Q: Which surface of the target, the yeast GTP-binding protein CIN4, does this minibinder cover?

The target sequence is: MGLLSIIRKQKLRDKEIRCLILGLDNSGKSTIVNKLLPKDEQNNDGIMPTVGFQIHSLMIKDVTISLWDIGGQRTLRPFWDNYFDKTQAMIWCIDVSLSMRFDETLQELKELINRDENRIGYECAVIVVLNKIDLVEDKSELHRRCLLVESELKCLFKPDIRIELVKCSGVTGEGIDNLRDRLVESCHFTQ

The starting binder is: QSLLSYLIILFRLFKHSGPTKKSFFRHSKSLEKLYKELKDDEDVTDEDKKNSKKFLKVMRKYHKKYQKNPDEDILDEYLDEMQDLINELQ

Structure prediction before any mutation:
Amino acid sequence: MGLLSIIRKQKLRDKEIRCLILGLDNSGKSTIVNKLLPKDEQNNDGIMPTVGFQIHSLMIKDVTISLWDIGGQRTLRPFWDNYFDKTQAMIWCIDVSLSMRFDETLQELKELINRDENRIGYECAVIVVLNKIDLVEDKSELHRRCLLVESELKCLFKPDIRIELVKCSGVTGEGIDNLRDRLVESCHFTQ
Amino acid sequence: QSLLSYLIILFRLFKHSGPTKKSFFRHSKSLEKLYKELKDDEDVTDEDKKNSKKFLKVMRKYHKKYQKNPDEDILDEYLDEMQDLINELQ
Repeated sequence: MGLLSIIRKQKLRDKEIRCLILGLDNSGKSTIVNKLLPKDEQNNDGIMPTVGFQIHSLMIKDVTISLWDIGGQRTLRPFWDNYFDKTQAMIWCIDVSLSMRFDETLQELKELINRDENRIGYECAVIVVLNKIDLVEDKSELHRRCLLVESELKCLFKPDIRIELVKCSGVTGEGIDNLRDRLVESCHFTQ
Repeated sequence: QSLLSYLIILFRLFKHSGPTKKSFFRHSKSLEKLYKELKDDEDVTDEDKKNSKKFLKVMRKYHKKYQKNPDEDILDEYLDEMQDLINELQ
């Protein structure tokens, strides 16, 4: 399945809303993307990480969203900021089950923000998905990790930038409806 | 993932992004940066490096052409010639 198939799934109208979903490799980004797809397009038999990129067309409450799933491999990270010019929302996916990677994911996000002067948070809505909550069985520990990440995120963004945090499991589907709601709301963000 | 495959990924993202004069020069810098950083990586085979050089050669040809005469037809020619190369190499 190549780029031509991705283009054919995009609507040819100027009314589509572009959303990027980014994050480190193995953050569970692909399972979140799968759960956002129409049910007849969902793959329930082992989701593979995106190598390279995929563009998906989503219809949520009459809003057409072009979801750009760009691979999280280290090699591609320096080039993520190339695609924000027409982007209305960014989803940043964080695996909360691997707290040892919190510094890495937050540093990558910080570098992305610094390279992308004045778009992320201003012209582009910011949604942070706290993913794989199903793997943190101790609810107090899960809460502690989410608060830690939220605190660090507040330090990365200027105080006037609104960040939507959504706790999700791409495996169980928890939080996915909330994420859909935040995506639809983001289409009103840039005016 | 080969070096060529990453170059192809960046090209296809550029194509999908709605190419403009500004984005083409940014795209060309990105291809040069990626090639320069990875060409001597131990995981890059001689064949991968050879094909990646062909890829860069096409981009450099159109960068020079476009710099001399920034005509939108040149971007269309770039997209077409690069796609032809990708089809040949895959």

A: It covers a largely hydrophobic patch: strand residues Phe53, Ile55, Trp68 and Ile70, and helical Thr75, Leu76, Phe79 and Tyr83, with polar Asn82 and Asp85 alongside. The binder meets it with its first two helices. All structures and binding effects here come from prediction, so they are plausible estimates rather than measurements.

Q: Binder Pro70 sits in a loop, with no stable target contact. What is the verdict on Pro70Ser?

A: Unfavourable; predicted binding goes down. Serine also stays off the target, though binder Ser17 now meets target Tyr83. Proline may help hold the loop's shape.

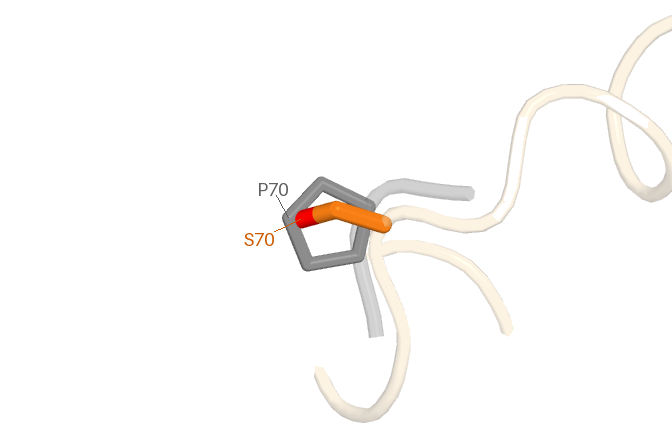
Pro70Ser, old side chain gray and new orange, with no target residue (otherwise blue) near enough to draw. Dashes in these pictures mark polar contacts in a single prediction; the text follows the consensus of the predictions, so the two can differ.

Q: Binder Arg12, in helix 1, rests on target Phe53, and Leu34, in helix 2, on target Phe79. Would Arg12Phe with Leu34Met raise or lower binding?

A: Neither; predicted binding stays about level, and the starting design stands. Phe12 adds target Gly46 and Met48, and Met34 adds Thr75, but binder Arg26 loses its salt bridge to target Asp85. Gains and losses may cancel.

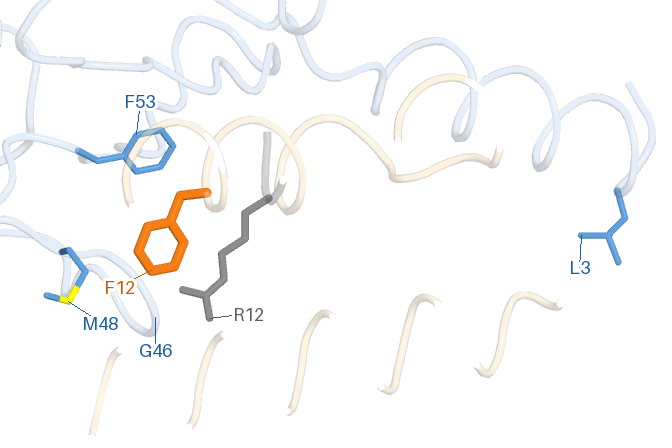
Arg12Phe with target Gly46, Met48 and Phe53.

Q: Binder Leu13, in helix 1, nestles among target Phe53, Trp68, Ile70 and Tyr83. What does Leu13Ile do?

A: It severely impairs predicted binding, and the binder cannot be placed reliably. Isoleucine branches nearer the backbone, which probably suits both this pocket and the helix less well.

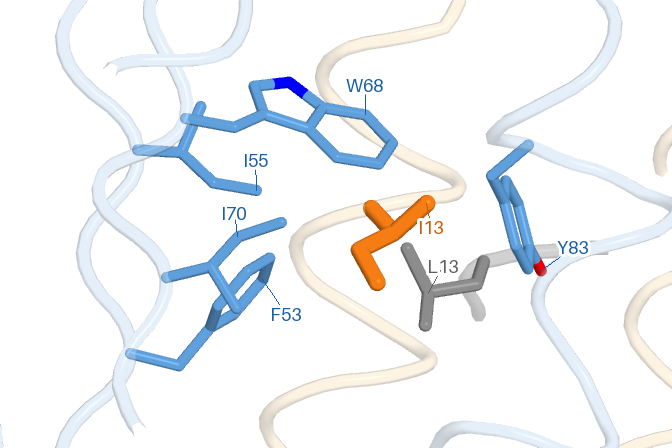
Leu13Ile with target Phe53, Ile55, Trp68, Ile70 and Tyr83.

Q: In helix 1, binder Tyr6 lies against target Thr75 and Leu76, while Ser17 grazes target Arg18, Trp68, Tyr83 and Lys86. Can Tyr6His with Ser17Phe out-bind the best design so far?

A: No, it is predicted to fall far short. His6 hydrogen-bonds to Thr75 but loses the packing; Phe17 meets target Tyr83 and Asp85, while binder Leu13 loses Trp68. Either replacement could be responsible.

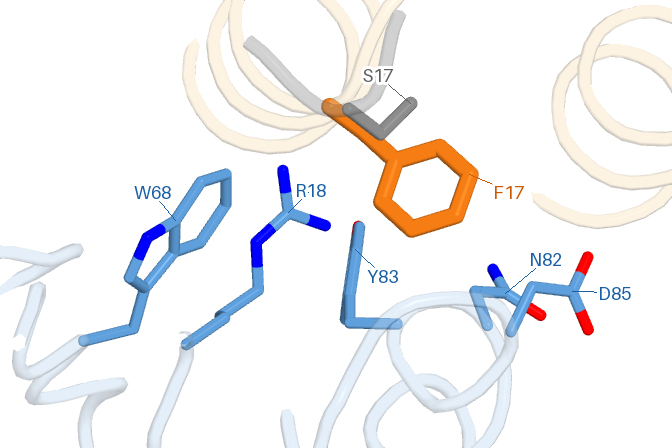
Ser17Phe with target Arg18, Trp68, Tyr83 and Asp85.

Q: Binder Glu47, in helix 3, has no lasting target contact. How would you judge Glu47Lys?

A: Probably unfavourable; predicted binding seems to fall. Lys47 finds no partner either, and although binder Tyr6 gains target Gln73, the contacts do not explain a decline.

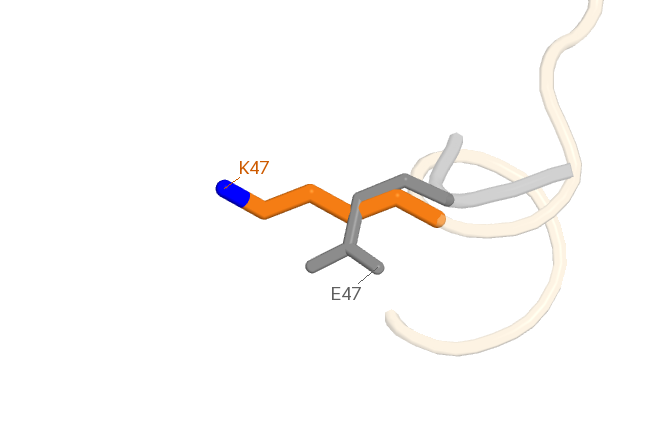
Glu47Lys, with no target residue in range.

Q: Binder Lys15, in helix 1, holds no target residue. Would Lys15Gln raise or lower binding?

A: Raise it, the prediction says, so Gln15 is carried forward. It makes no steady contact either, leaving the gain unexplained.

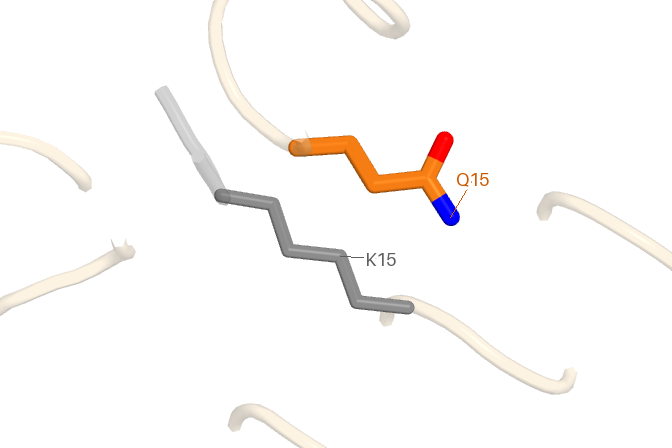
Lys15Gln, with no target residue nearby.

Q: Binder Ser30, in helix 2, touches target Phe79 and hydrogen-bonds to Asn82. What is the effect of Ser30Ala?

A: It greatly weakens modelled binding. Alanine keeps Phe79 but cannot make the side-chain hydrogen bond, and binder Leu13 loses target Ile70. The hydroxyl probably helps seat the binder.

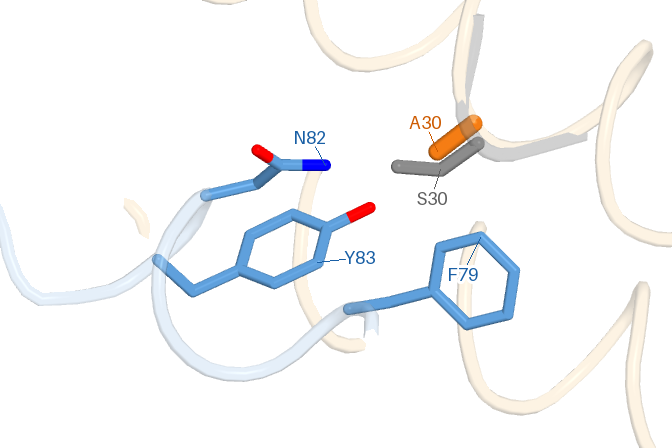
Ser30Ala with target Phe79, Asn82 and Tyr83.

Q: Binder Gln67, in helix 3, lies off the interface. Can Gln67Glu beat the best design so far?

A: No, the prediction is a tie, and the candidate is set aside. Glutamate likewise stays clear of the target.

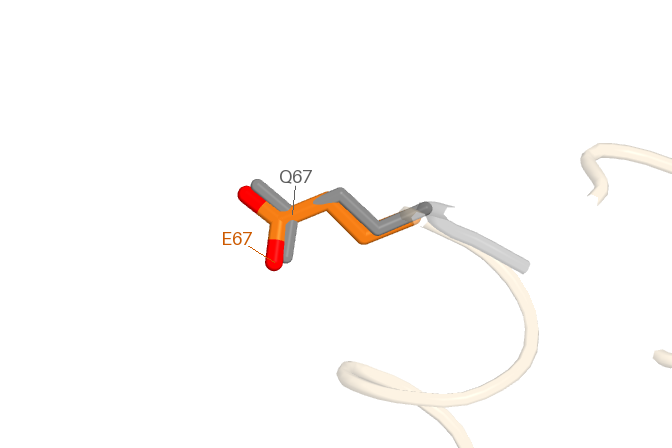
Gln67Glu, with no target residue close enough to show.

Q: Binder Arg26, in helix 2, leans on target Asn82, hydrogen-bonds to its backbone and forms a salt bridge with Asp85, near the target's similarly charged Arg119. Your verdict on Arg26Asn?

A: Strongly unfavourable; predicted binding drops sharply. Asn26 only brushes Asn82, and this short, neutral side chain presumably cannot replace arginine's reach and charge.

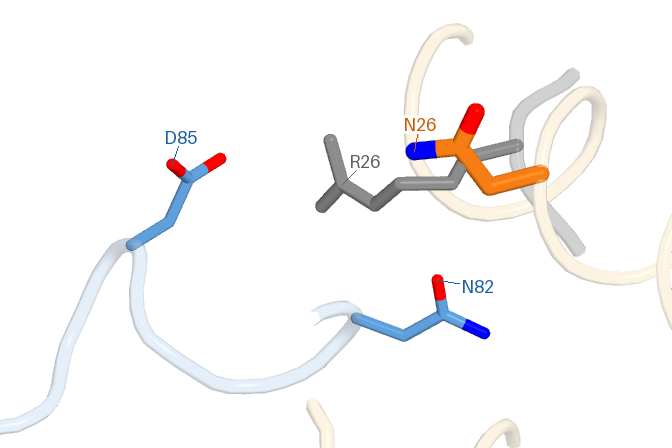
Arg26Asn with target Asn82 and Asp85.

Q: Binder Arg26 and Ser30 both hydrogen-bond to target Asn82. Would Arg26Lys with Ser30Asn move binding up or down?

A: Far down, by prediction. Lys26 still bonds to Asn82, but loses the backbone bond and the bridge to target Asp85. Asn30 keeps only target Phe79. Precise polar geometry seems to matter, though the two effects cannot be separated.

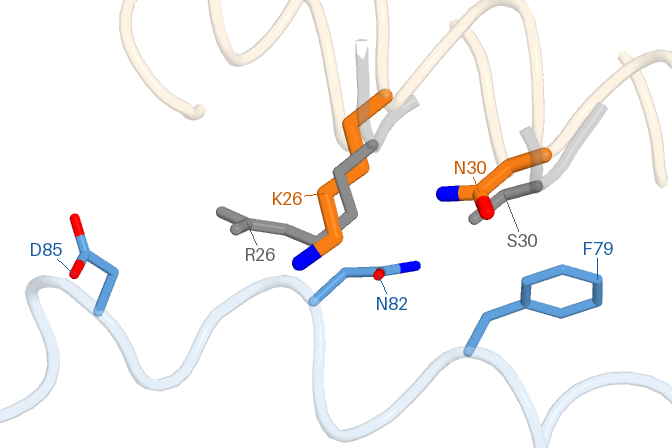
Arg26Lys and Ser30Asn with target Phe79, Asn82 and Asp85.

Q: Binder Leu13 fills its aromatic-lined pocket, and His16, a turn along, touches target Ile55 and Trp68. What do Leu13Phe and His16Tyr do together?

A: They badly impair computed binding. Phe13 contacts target Gly52, Phe53, Ile70 and Tyr83, and Tyr16 contacts Phe53 and Ile55, but neither retains Trp68. New contacts near the target's N-terminus suggest that the larger rings shift the binder.

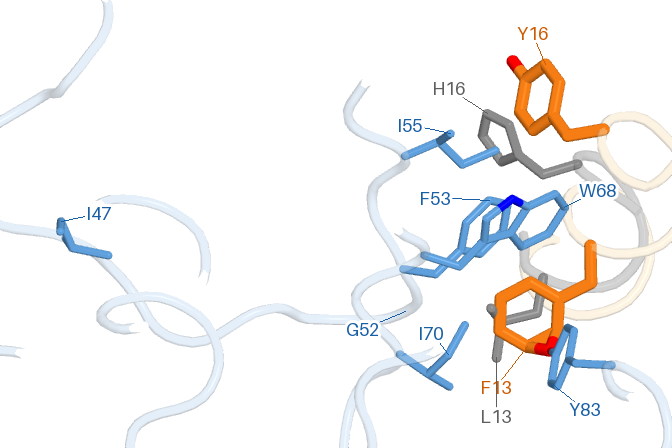
Leu13Phe and His16Tyr with target Phe53, Ile55, Trp68, Ile70 and Tyr83.

Q: In the best design so far, neither the binder's terminal Gln1 nor Lys36, in helix 2, steadily engages the target. Can Gln1Pro with Lys36Glu out-bind it?

A: No, it is expected to tie, and is not kept. Pro1 merely skims target Val51 and Glu36 has no partner, which may be why little changes.

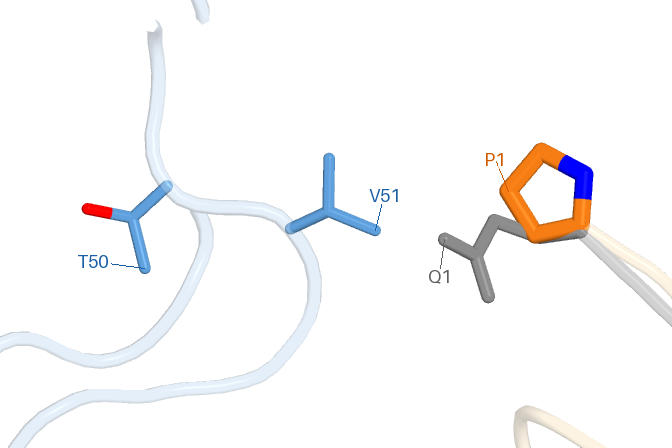
Gln1Pro with target Thr50 and Val51.

Q: Binder Leu13 and His16 share target Trp68. How do you rate Leu13Phe with His16Trp?

A: Very unfavourable; predicted binding falls steeply. No dependable bound arrangement emerges, so new contacts are unknown. Crowding by the larger rings is plausible.

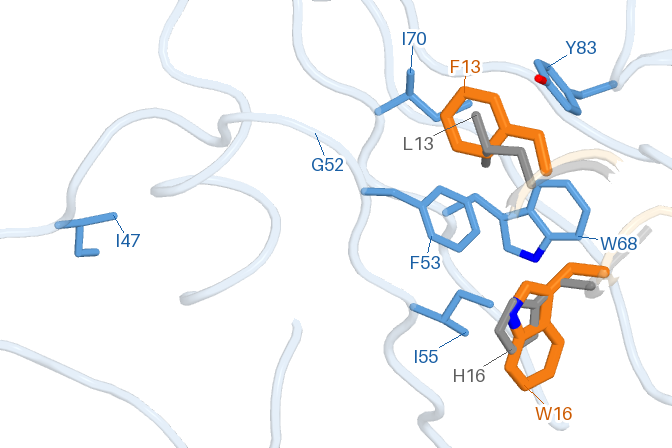
Leu13Phe and His16Trp with target Phe53, Ile55, Trp68, Ile70 and Tyr83.

Q: Binder Tyr6 covers target Thr75 and Leu76, while Arg26 holds target Asn82 and Asp85. Would Tyr6Lys with Arg26Asn raise or lower binding?

A: It is expected to lower it greatly, and the binder's placement becomes uncertain. Arg26Asn is already damaging alone, so the share due to Lys6 is unclear.

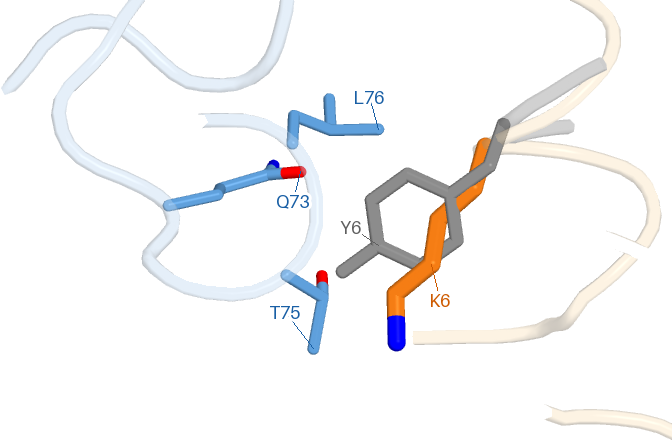
Tyr6Lys with target Gln73, Thr75 and Leu76.

Q: Binder Arg12 lies against target Phe53. Explain what Arg12Val does.

A: It sharply reduces predicted binding. Val12 touches target Ile47 and Phe53, but binder Leu13 loses target Ile70. Since phenylalanine appears tolerated here alongside Leu34Met, valine's short, branched shape is a likelier cause than lost charge.

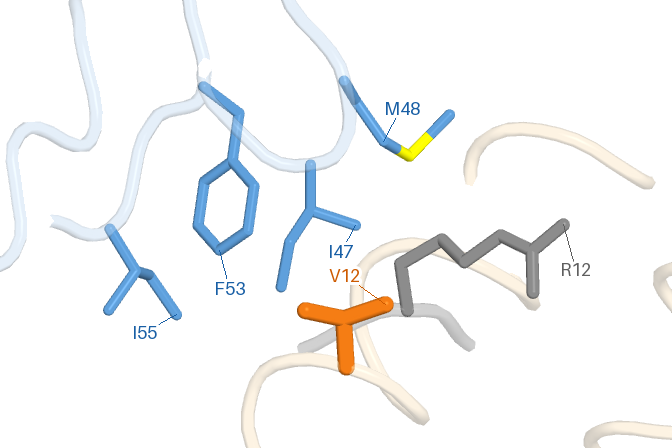
Arg12Val with target Ile47, Met48, Phe53 and Ile55.

Q: Binder Glu37, in helix 2, and Gln67 both lack stable target contacts. Can Glu37Asp with Gln67Glu outdo the best design so far?

A: Yes, slightly, in the prediction, and both join Gln15. Neither gains a contact that explains it. Gln67Glu alone ties, which points to Asp37 or the combination.

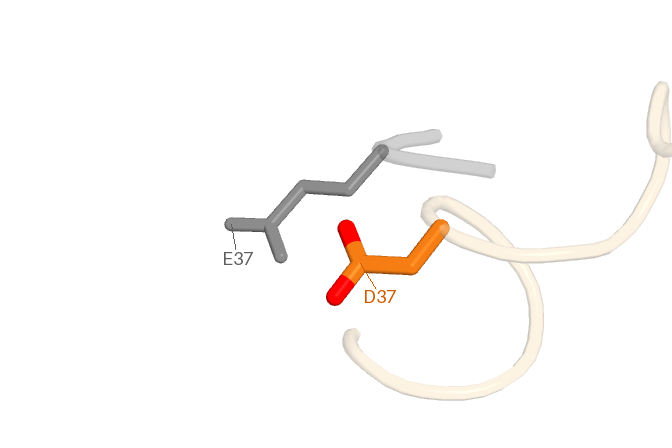
Glu37Asp, with no target residue within drawing distance.

Q: Binder Gln15 has no target partner, and Ser17 lightly touches target Arg18, Trp68, Tyr83 and Lys86. What is the verdict on Gln15Tyr with Ser17Trp?

A: Neutral; predicted binding is flat, so neither is retained. Tyr15 stays free, while Trp17 settles against those same residues and hydrogen-bonds to target Asp85 and, through its backbone, Arg18. Burying polar groups may offset the added contact.

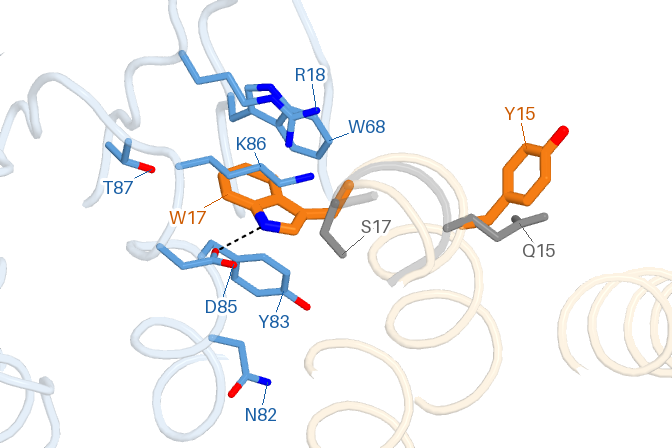
Ser17Trp and Gln15Tyr with target Arg18, Trp68, Tyr83, Asp85 and Lys86.

Q: With binder Tyr6 on target Thr75 and Leu76, and Ser17 just reaching target Arg18, would Tyr6Leu with Ser17Glu strengthen or weaken binding?

A: Weaken it greatly, according to the prediction. Leu6 keeps only Thr75, while Glu17 forms a salt bridge with Arg18. Every candidate replacing Tyr6 fares poorly, suggesting its ring matters, though none changes it alone.

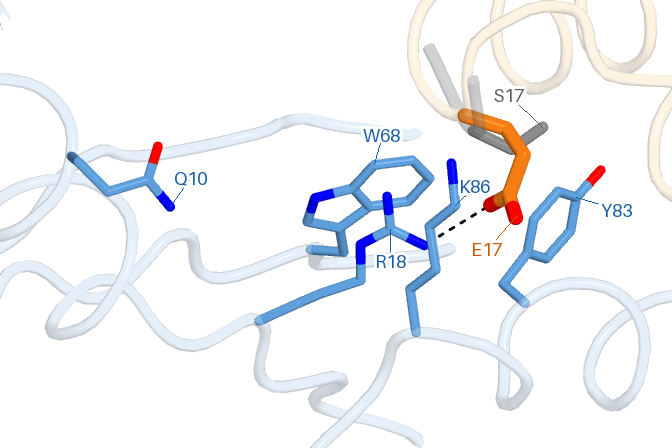
Ser17Glu with target Arg18, Trp68, Tyr83 and Lys86.

Q: Binder Leu4, in helix 1, makes no steady contact, and Leu38, in helix 2, scarcely reaches target Thr75. What do Leu4Phe and Leu38His do?

A: They enhance predicted binding, and both are kept. His38 now rests against Thr75, while Phe4 remains off the target. A polar ring may suit threonine, but neither replacement can be credited alone.

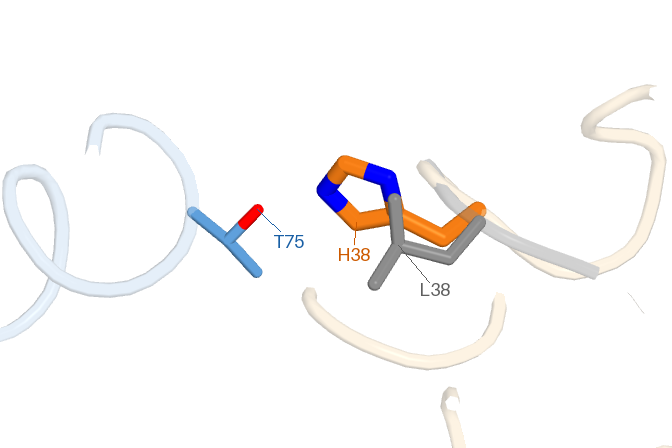
Leu38His with target Thr75.

Q: Which candidate ranks highest overall?

A: The one carrying Leu4Phe, Lys15Gln, Glu37Asp, Leu38His and Gln67Glu. It is predicted to bind far better than the start, with a confidently modelled interface.

Its sequence is: QSLFSYLIILFRLFQHSGPTKKSFFRHSKSLEKLYKDHKDDEDVTDEDKKNSKKFLKVMRKYHKKYEKNPDEDILDEYLDEMQDLINELQ

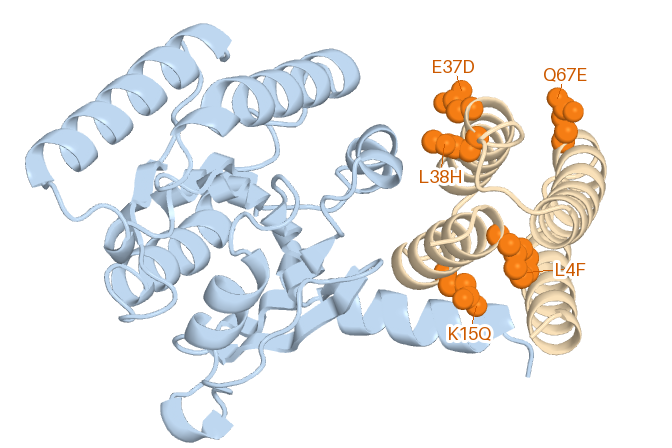
The final complex, target pale blue and binder pale orange, with side chains that differ from the start as orange spheres.

Q: What does this target want from a binder?

A: On helix 1, the predictions favour Leu13 in the pocket of target Phe53, Trp68, Ile70 and Tyr83, with His16 beside it. They also favour a long or aromatic side chain at binder position 12 against Phe53, and probably Tyr6 over target Thr75 and Leu76. Binder Leu10 and Leu34 supply hydrophobic cover for target Phe79.

On helix 2, they favour Arg26 reaching target Asn82 and Asp85, and Ser30 offering Asn82 a small hydroxyl. Binder His38 against target Thr75 may help, while the other retained replacements lie outside the interface.

They disfavour branching near the backbone at binder positions 12 and 13, larger rings at 13 and 16 together, and losing the polar bonds at 26 and 30. Extra contacts at position 17 bring no evident benefit in these combinations, so preserving the central fit looks more valuable than enlarging it.